User: The target is a PhnB-like domain-containing protein from the Telluria group.
Target sequence: MQAIPTIYFPGLCAEALSFYRDILHAEVLFQLTAVPDGPPQYLQPGSPGMILRAGLRVGSTTLYLSGAEHAGDLAFRGFSVSLQLASADEAGRVLQALGEGGNIRVPLRATTLAEHYGVVIDRFGLHWTIEAGGTYARAA
Starting binder: GLKITLPPPKSPEAAKMAIESLKDLVDELPDELKEHFSSEEAIKELKKELKKQLKEQGFDKNEEVMKLLEEVVDEIYEMYKREHQ

Modelled complex:
């Protein structure tokens, strides 16, 4: 049994996918796209089109990103995505990169359970918790 | 109009994930795309198009992927019929 979250980015899924792929060094597993119905030469290899859904592999976890317009608003409430990272350098880079166009709520600092802990709201409004170097931060 | 496409998946497992995701999308699609699921003729064309794309990407010899595509698209059509009877 596996729980795979779907995160909704109405009208912005392609931008979100590119943003997270690059920052998290994540692997794009698949894309389902909508493209104009026309000659193949207008649909060159690698043309993004409108992304309906994409599968993204982040470390050992799979996420779905969806561009569905009517599935929800671009308003993320009641959850965050926690990243457990291997090093302070990686945590610092990811926190700052996710914060581009967003808001770093908690700069990296030590806590009881993690040597490096931070909180950022990214440019889409998604909340991220960043951790490295704690008793619970183990390789899976 | 618009058509659904599947740029090359990273693996057969990713292809199955993409195919299964079509079921989750059926009620979330713009009306223009929902027409792909609205009749027996539309479903036949959708299968043909998606099979063509998978074959061009080298998945045609993966019987599990191709069978899953058939089954999922047929299931979506039956769901659509029940909701629009």
């Amino acid at each position: 049994m596996q729980a795979i979250p779907t995160i909704y980015f109405p009208g912005l899924c392609a931008e979100a996918l590119s943003f997270y792929r690059d920052i998290l060094h994540a692997e794009v597993l698949f894309q389902l796209t909508a493209v104009p119905d026309g000659p193949p030469q207008y649909l060159q290899p690698g043309s993004p089109g409108m992304i309906l859904r994409a599968g993204l592999r982040v470390g050992s976890t799979t996420l779905y990103l969806s561009g569905a317009e009517h599935a929800g608003d671009l308003a993320f409430r009641g959850f965050s995505v926690s990243l457990q990272l291997a090093s302070a350098d990686e945590a610092g880079r990811v926190l700052q990169a996710l914060g581009e166009g967003g808001n770093i709520r908690v700069p990296l600092r030590a806590t009881t359970l993690a040597e490096h802990y931070g909180v950022v709201i990214d440019r889409f409004g998604l909340h991220w918790t960043i951790e490295a170097g704690g008793t619970y931060a183990r390789a899976a | 109009g618009l058509k659904i496409t599947l740029p090359p998946p990273k693996s057969p497992e990713a292809a199955k994930m993409a195919i299964e995701s079509l079921k989750d999308l059926v009620d979330e699609l713009p009306d223009e795309l929902k027409e792909h699921f609205s009749s027996e003729e539309a479903i036949k064309e959708l299968k043909k198009e998606l099979k063509k794309q998978l074959k061009e990407q080298g998945f045609d010899k993966n019987e599990e992927v191709m069978k899953l595509l058939e089954e999922v698209v047929d299931e979506i059509y039956e769901m659509y019929k029940r909701e629009h009877q």

Advisor: All structures and outcomes here are computed predictions, and none is a measurement.

User: The first mutant combines L2I, L6R and L33Y. Binder L2 grazes target V35, P36 and D37, while L6 rests on target L32 and L33 on target L52. Does predicted binding improve on the starting baseline?

Advisor: No, it declines sharply. Y33 moves to target A34, I2 grazes target T33, and R6 trades its packing for a backbone hydrogen bond to target Q31. The binder's strand slips out of register, perhaps because arginine is a poor partner for the target's leucine.

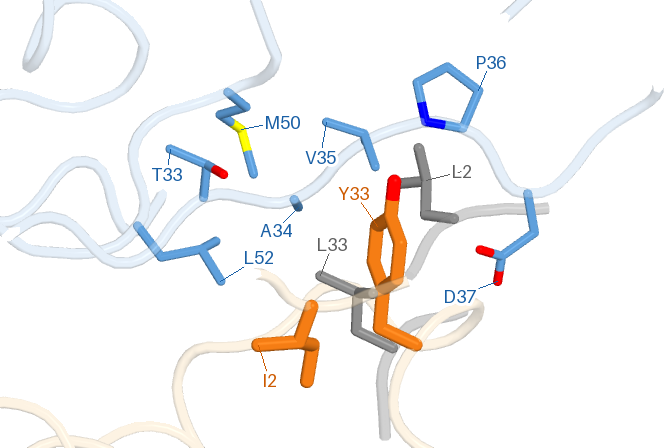
L33Y and L2I near target A34, V35 and L52, with old side chains gray, new ones orange and target residues blue. Dashes in these pictures mark polar contacts in a single prediction; a bond that most other predictions lack is treated as absent in the text.

User: Is L6K with L25F favourable? Binder L6 sits on target L32, and L25 on target L52 and R53.

Advisor: No, it is predicted to be strongly unfavourable. F25 keeps its partners and adds target A68, but K6 only brushes target Q31. The strand slips again, suggesting that it needs a nonpolar anchor at position 6.

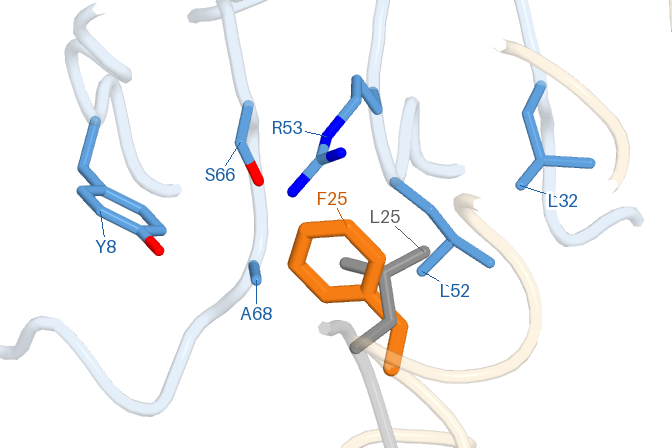
L25F beside target L52, R53 and A68.

User: Do P9I, L25Q and E28W improve complementarity? Binder P9 skims target L29 and F30, and L25 covers target L52 and R53. Binder E28 hydrogen-bonds to target Y8, touches A68 and forms a salt bridge with R53.

Advisor: No, predicted binding is far worse, and no reliable pose emerges. Removing both a hydrophobic contact and the acid facing target R53 is a plausible cause.

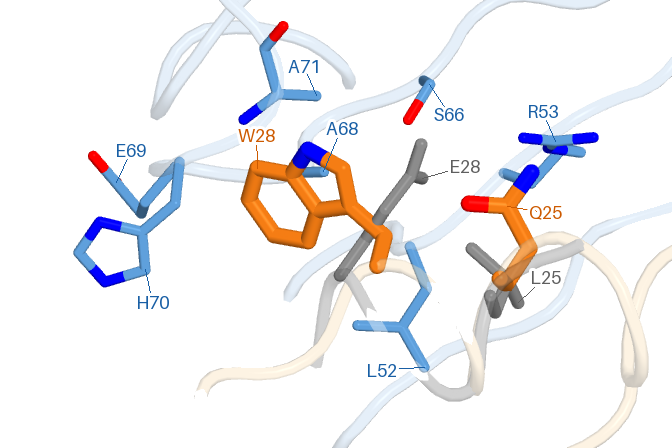
E28W and L25Q laid onto the baseline's pose, near target L52, R53 and A68.

User: Where does L6Q, K10Y and S21T land? Binder L6 contacts target L32, K10 touches target E27 and bonds to the backbone of target L29, and S21 lies loosely by target F30.

Advisor: Far below the baseline in the predictions. T21 packs against target F30, L32 and R53, but Q6 leaves L32, Y10 finds no lasting partner, and the binder shifts. Two attachment points are lost, which probably outweighs the added packing.

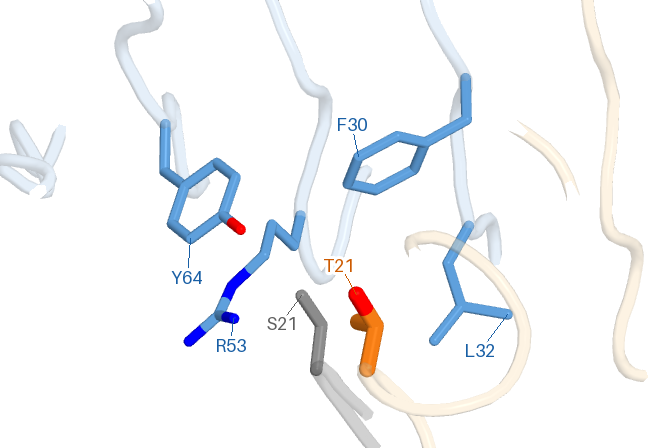
S21T among target F30, L32, R53 and Y64.

User: Binder G1 pairs with the backbone of target D37, and L6 leans on target L32. Is binding better with G1Q and L6F?

Advisor: No, it is predicted to fall steeply. Both contacts survive, though binder K10 loses its backbone bond to target L29. A ring may be too bulky at position 6, but the contacts hardly explain so large a drop.

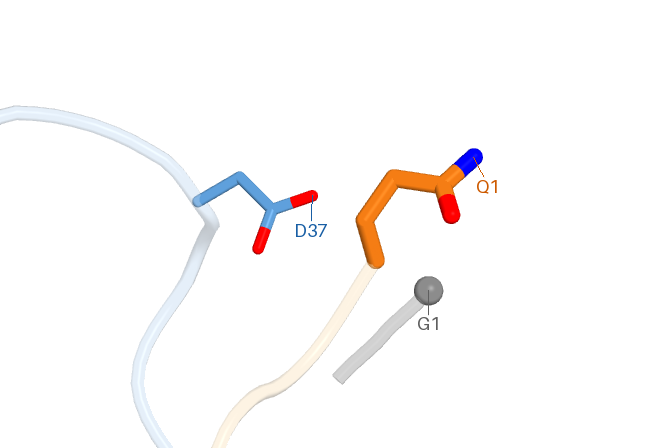
G1Q next to target D37.

User: Are P7K and P9K favourable? Binder P7 lies against target Q31 and T33, and P9 skims target L29 and F30.

Advisor: Yes, they are predicted to be favourable, and this mutant becomes the baseline. K7 pairs with the backbone of target Q31. K9 pairs with that of target L29 and forms a salt bridge with target E27. Proline has no backbone NH to donate, so replacing it likely lets the strand pair further along the target's strand.

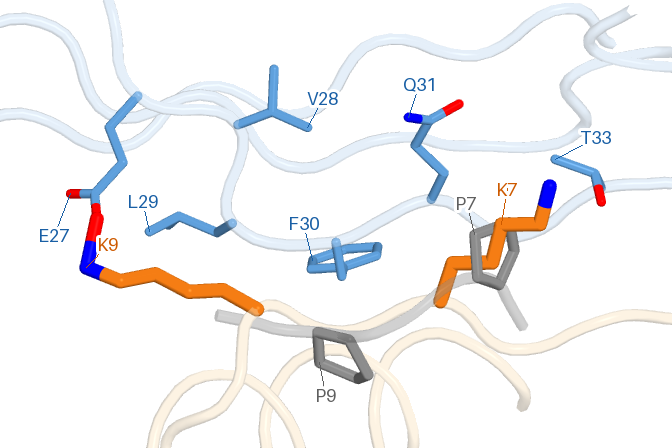
P9K and P7K along target E27, L29 and Q31.

User: Do L2V, K7Y and L22M improve the fit? Binder L2 now rests on target P36, K7 pairs with target Q31, and L22 meets target L32.

Advisor: No, modelled binding worsens greatly. V2 packs on target A34 and V35, M22 stays on target L32, and Y7 keeps its backbone bond while covering target Q31 and T33. However, binder L25 loses target R53 and binder L29 loses target L52, so the helix may be less well seated.

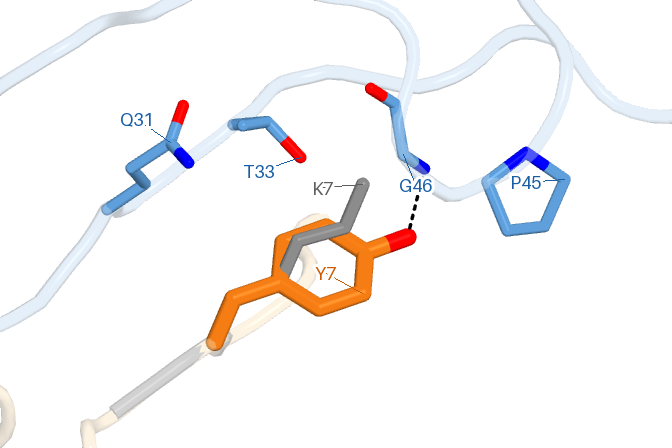
K7Y beside target Q31 and T33.

User: Where does L2Y, I4N and K7Y land? Binder L2 touches target P36, I4 grazes target T33, and K7 pairs with target Q31.

Advisor: Far below the baseline, by prediction. Y2 spreads over target A34 to P36, N4 stays peripheral, and Y7 packs on target Q31. Binder D24 loses its salt bridge to target R53 and M17 loses target L29 and Y64, which may cost more than the rings add.

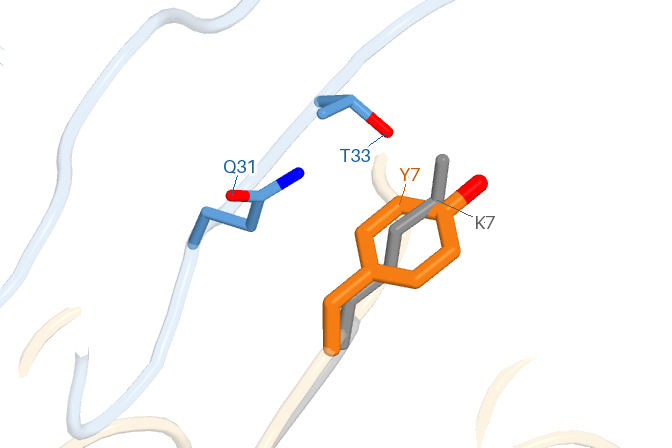
K7Y near target Q31 and T33.

User: Binder L2 contacts target P36, K3 pairs with the backbone of target V35, and L6 sits on target L32. Does binding improve with L2K, K3M and L6I?

Advisor: Yes, predicted binding improves, making this the new baseline. K2 packs on target V35, M3 and I6 keep their predecessors' contacts, and binder T5 regains a side-chain hydrogen bond to target T33. Isoleucine is nonpolar and favours strands, so it may steady the pairing, though no substitution can be credited alone.

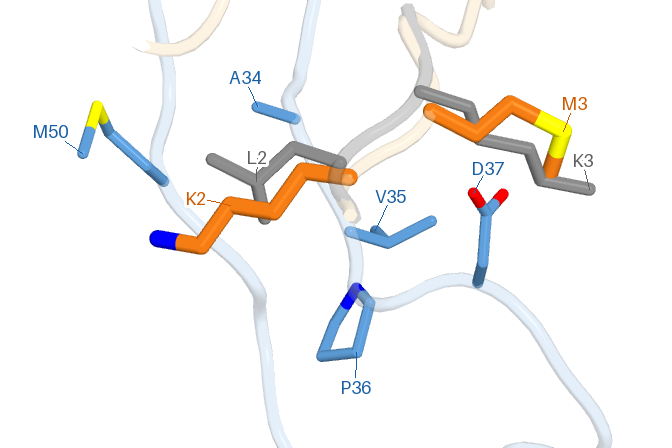
K3M and L2K by target V35, P36 and D37.

User: Is T5L with M17A favourable? Binder T5 bonds to target T33 through backbone and side chain and touches target V35. Binder M17 spans target L29, F30 and Y64.

Advisor: No, it is predicted to be unfavourable. L5 keeps the backbone bond and the packing but has no hydroxyl for target T33, and A17 reaches only target F30. Either loss could account for the decline.

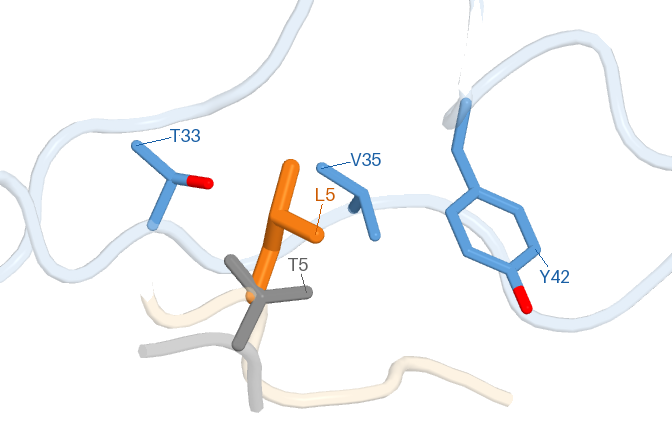
T5L beside target T33 and V35.

User: Do I4F, P8I and A14G improve complementarity? Binder I4 grazes target T33, while P8 and A14 lie just off target L29 and F30.

Advisor: No, computed binding is much worse. F4 reaches target L32, while I8 and G14 remain marginal, and binder T5 loses its side-chain bond to target T33. Glycine may loosen the helix or the ring may crowd the strand, but the contacts leave the cause open.

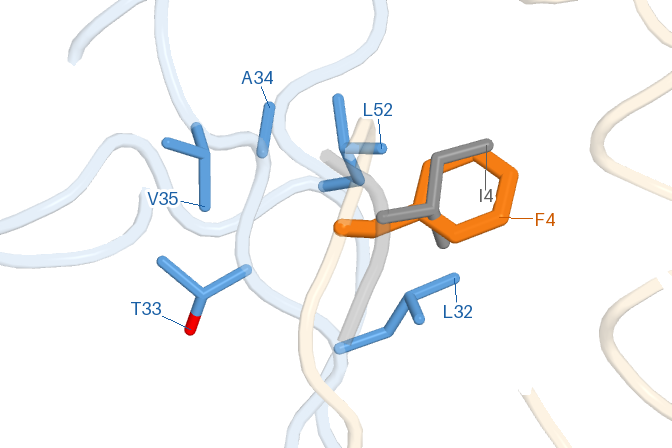
I4F near target L32 and T33.

User: Where does G1R with K9R land? Binder G1 pairs with target D37, and K9 bonds to the backbone of target L29 and forms a salt bridge with target E27.

Advisor: On par in the predictions, so the baseline stays. Both arginines keep those interactions. Position 1 binds through its backbone, and either positive side chain at position 9 seems to satisfy target E27.

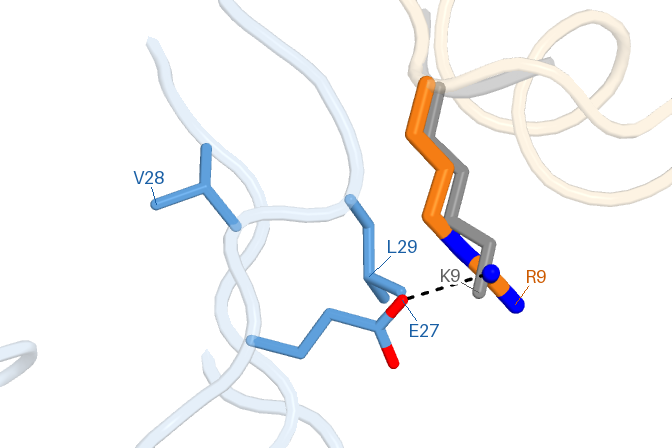
K9R beside target E27 and L29.

User: Binder M3 and K7 pair with target V35 and Q31 respectively, and M17 covers target L29, F30 and Y64. Is binding better with M3L, K7Y and M17Y?

Advisor: No, it is predicted to decline sharply. The backbone bonds remain, L3 adds target D37, and Y7 packs on target Q31 and T33. Y17 keeps the methionine's partners, adds target I4 and hydrogen-bonds to target Q2. These gains do not explain the result, though K7Y has accompanied large drops before.

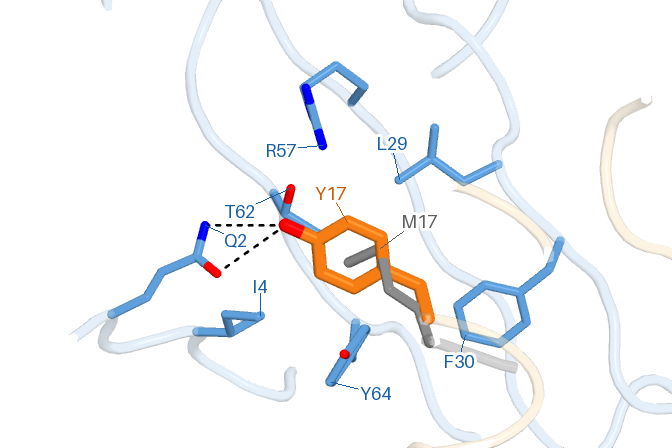
M17Y among target Q2, I4, L29, F30 and Y64.

User: Are A18F, D27T and L33F favourable? Binder A18 sits on target F30, D27 grazes target H70, and L33 now only brushes target A34 and L52.

Advisor: No, they are predicted to be very unfavourable. F18 contacts target F30 and L32, T27 remains marginal, and F33 has no stable contact. The binder shifts and loses its backbone bonds to target V35 and D37, possibly because a ring overfills the space where alanine fits.

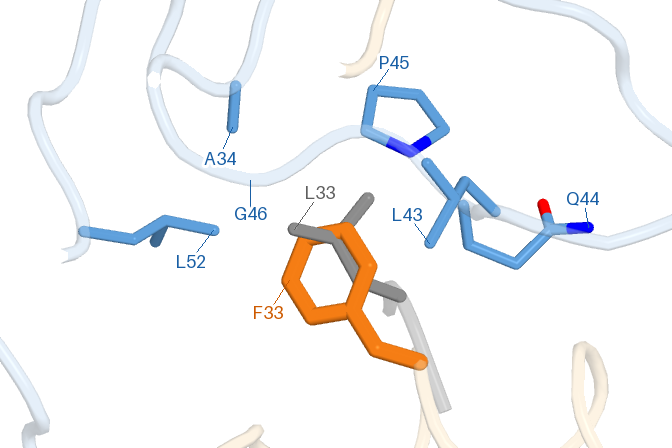
L33F near target A34 and L52.

User: Does K7R with L22V improve the fit? Binder K7 pairs with target Q31, and L22 rests on target L32.

Advisor: No, modelled binding worsens. Both contacts persist, but binder G1 loses target D37 and T5 loses target V35. Valine is shorter than leucine and less suited to helices, so it may support the interface less well, although the arginine could contribute too.

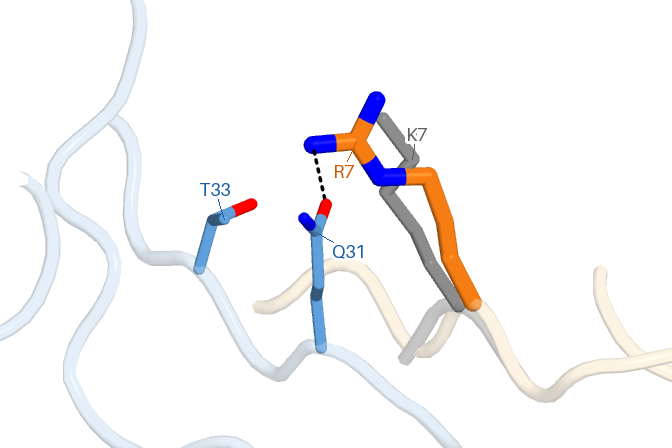
K7R beside target Q31 and T33.

User: Where does K7I, A14D and A18R land? Binder K7 pairs with target Q31, A14 lies near target L29 and F30, and A18 sits on that F30.

Advisor: Far below the baseline, with no dependable pose predicted. Two small nonpolar residues become charged beside a hydrophobic patch, where burying them would probably be costly.

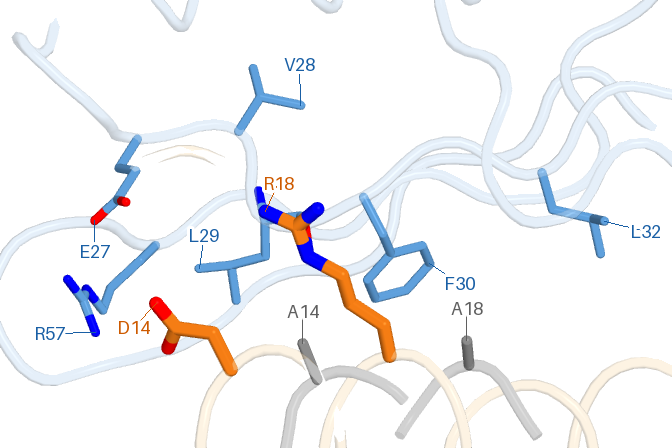
A18R and A14D near target L29, F30 and L32.

User: Binder K7 pairs with target Q31, and D24 forms a salt bridge with target R53. Does binding improve with K7Y and D24A?

Advisor: No, predicted binding declines. Y7 keeps its backbone bond and reaches target Q41 and Y42, while A24 barely meets target R53. The missing salt bridge is a likely cost. Every mutant carrying K7Y also falls short, although that substitution never appears alone.

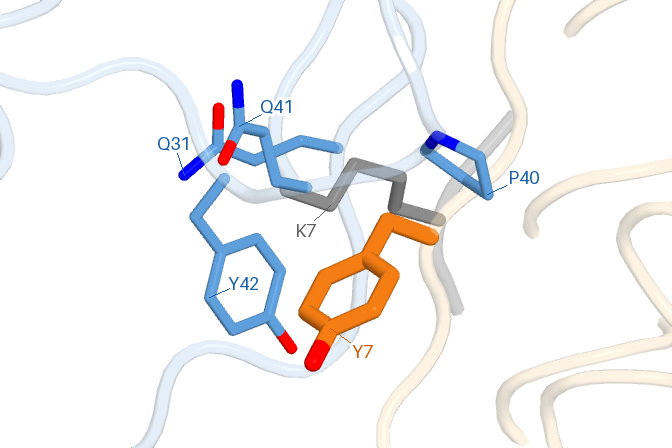
K7Y near target Q31, Q41 and Y42.

User: Which design is best overall, and what does this target want?

Advisor: The best carries L2K, K3M, L6I, P7K and P9K. It is predicted to bind far better than the start, with a confidently modelled interface.
Final binder: GKMITIKPKKSPEAAKMAIESLKDLVDELPDELKEHFSSEEAIKELKKELKKQLKEQGFDKNEEVMKLLEEVVDEIYEMYKREHQ

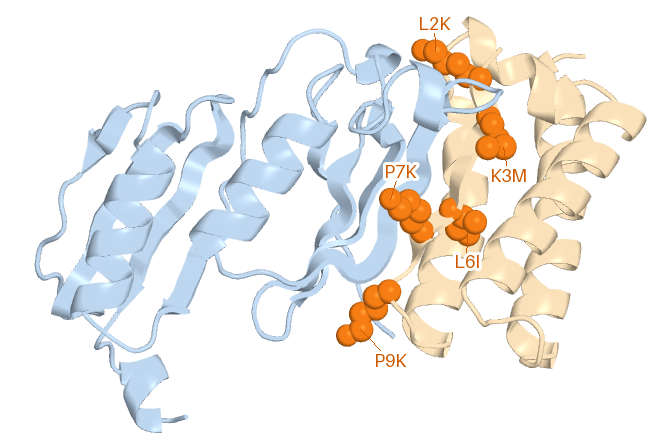
The final complex, with the target pale blue, the binder pale orange and side chains that differ from the start as orange spheres.

The predictions favour an extended binder segment whose positions 1, 3, 5, 7 and 9 pair through the backbone with target D37, V35, T33, Q31 and L29. They favour threonine at 5 for target T33, isoleucine or leucine at 6 for target L32, lysine at 7, and lysine or arginine at 9 for target E27.

On the binder's helix, they favour M17 and a small A18 over target F30, leucines at 22 and 25 against target L32 and L52, and acids at 24 and 28 facing target R53.

Because the substitutions come in groups, individual blame is uncertain. Still, the predictions favour avoiding prolines at binder positions 7 and 9, polar or aromatic residues at 6, tyrosine at 7, and bulk or charge at 18. Extra contacts from large rings repeatedly fail to improve predicted binding.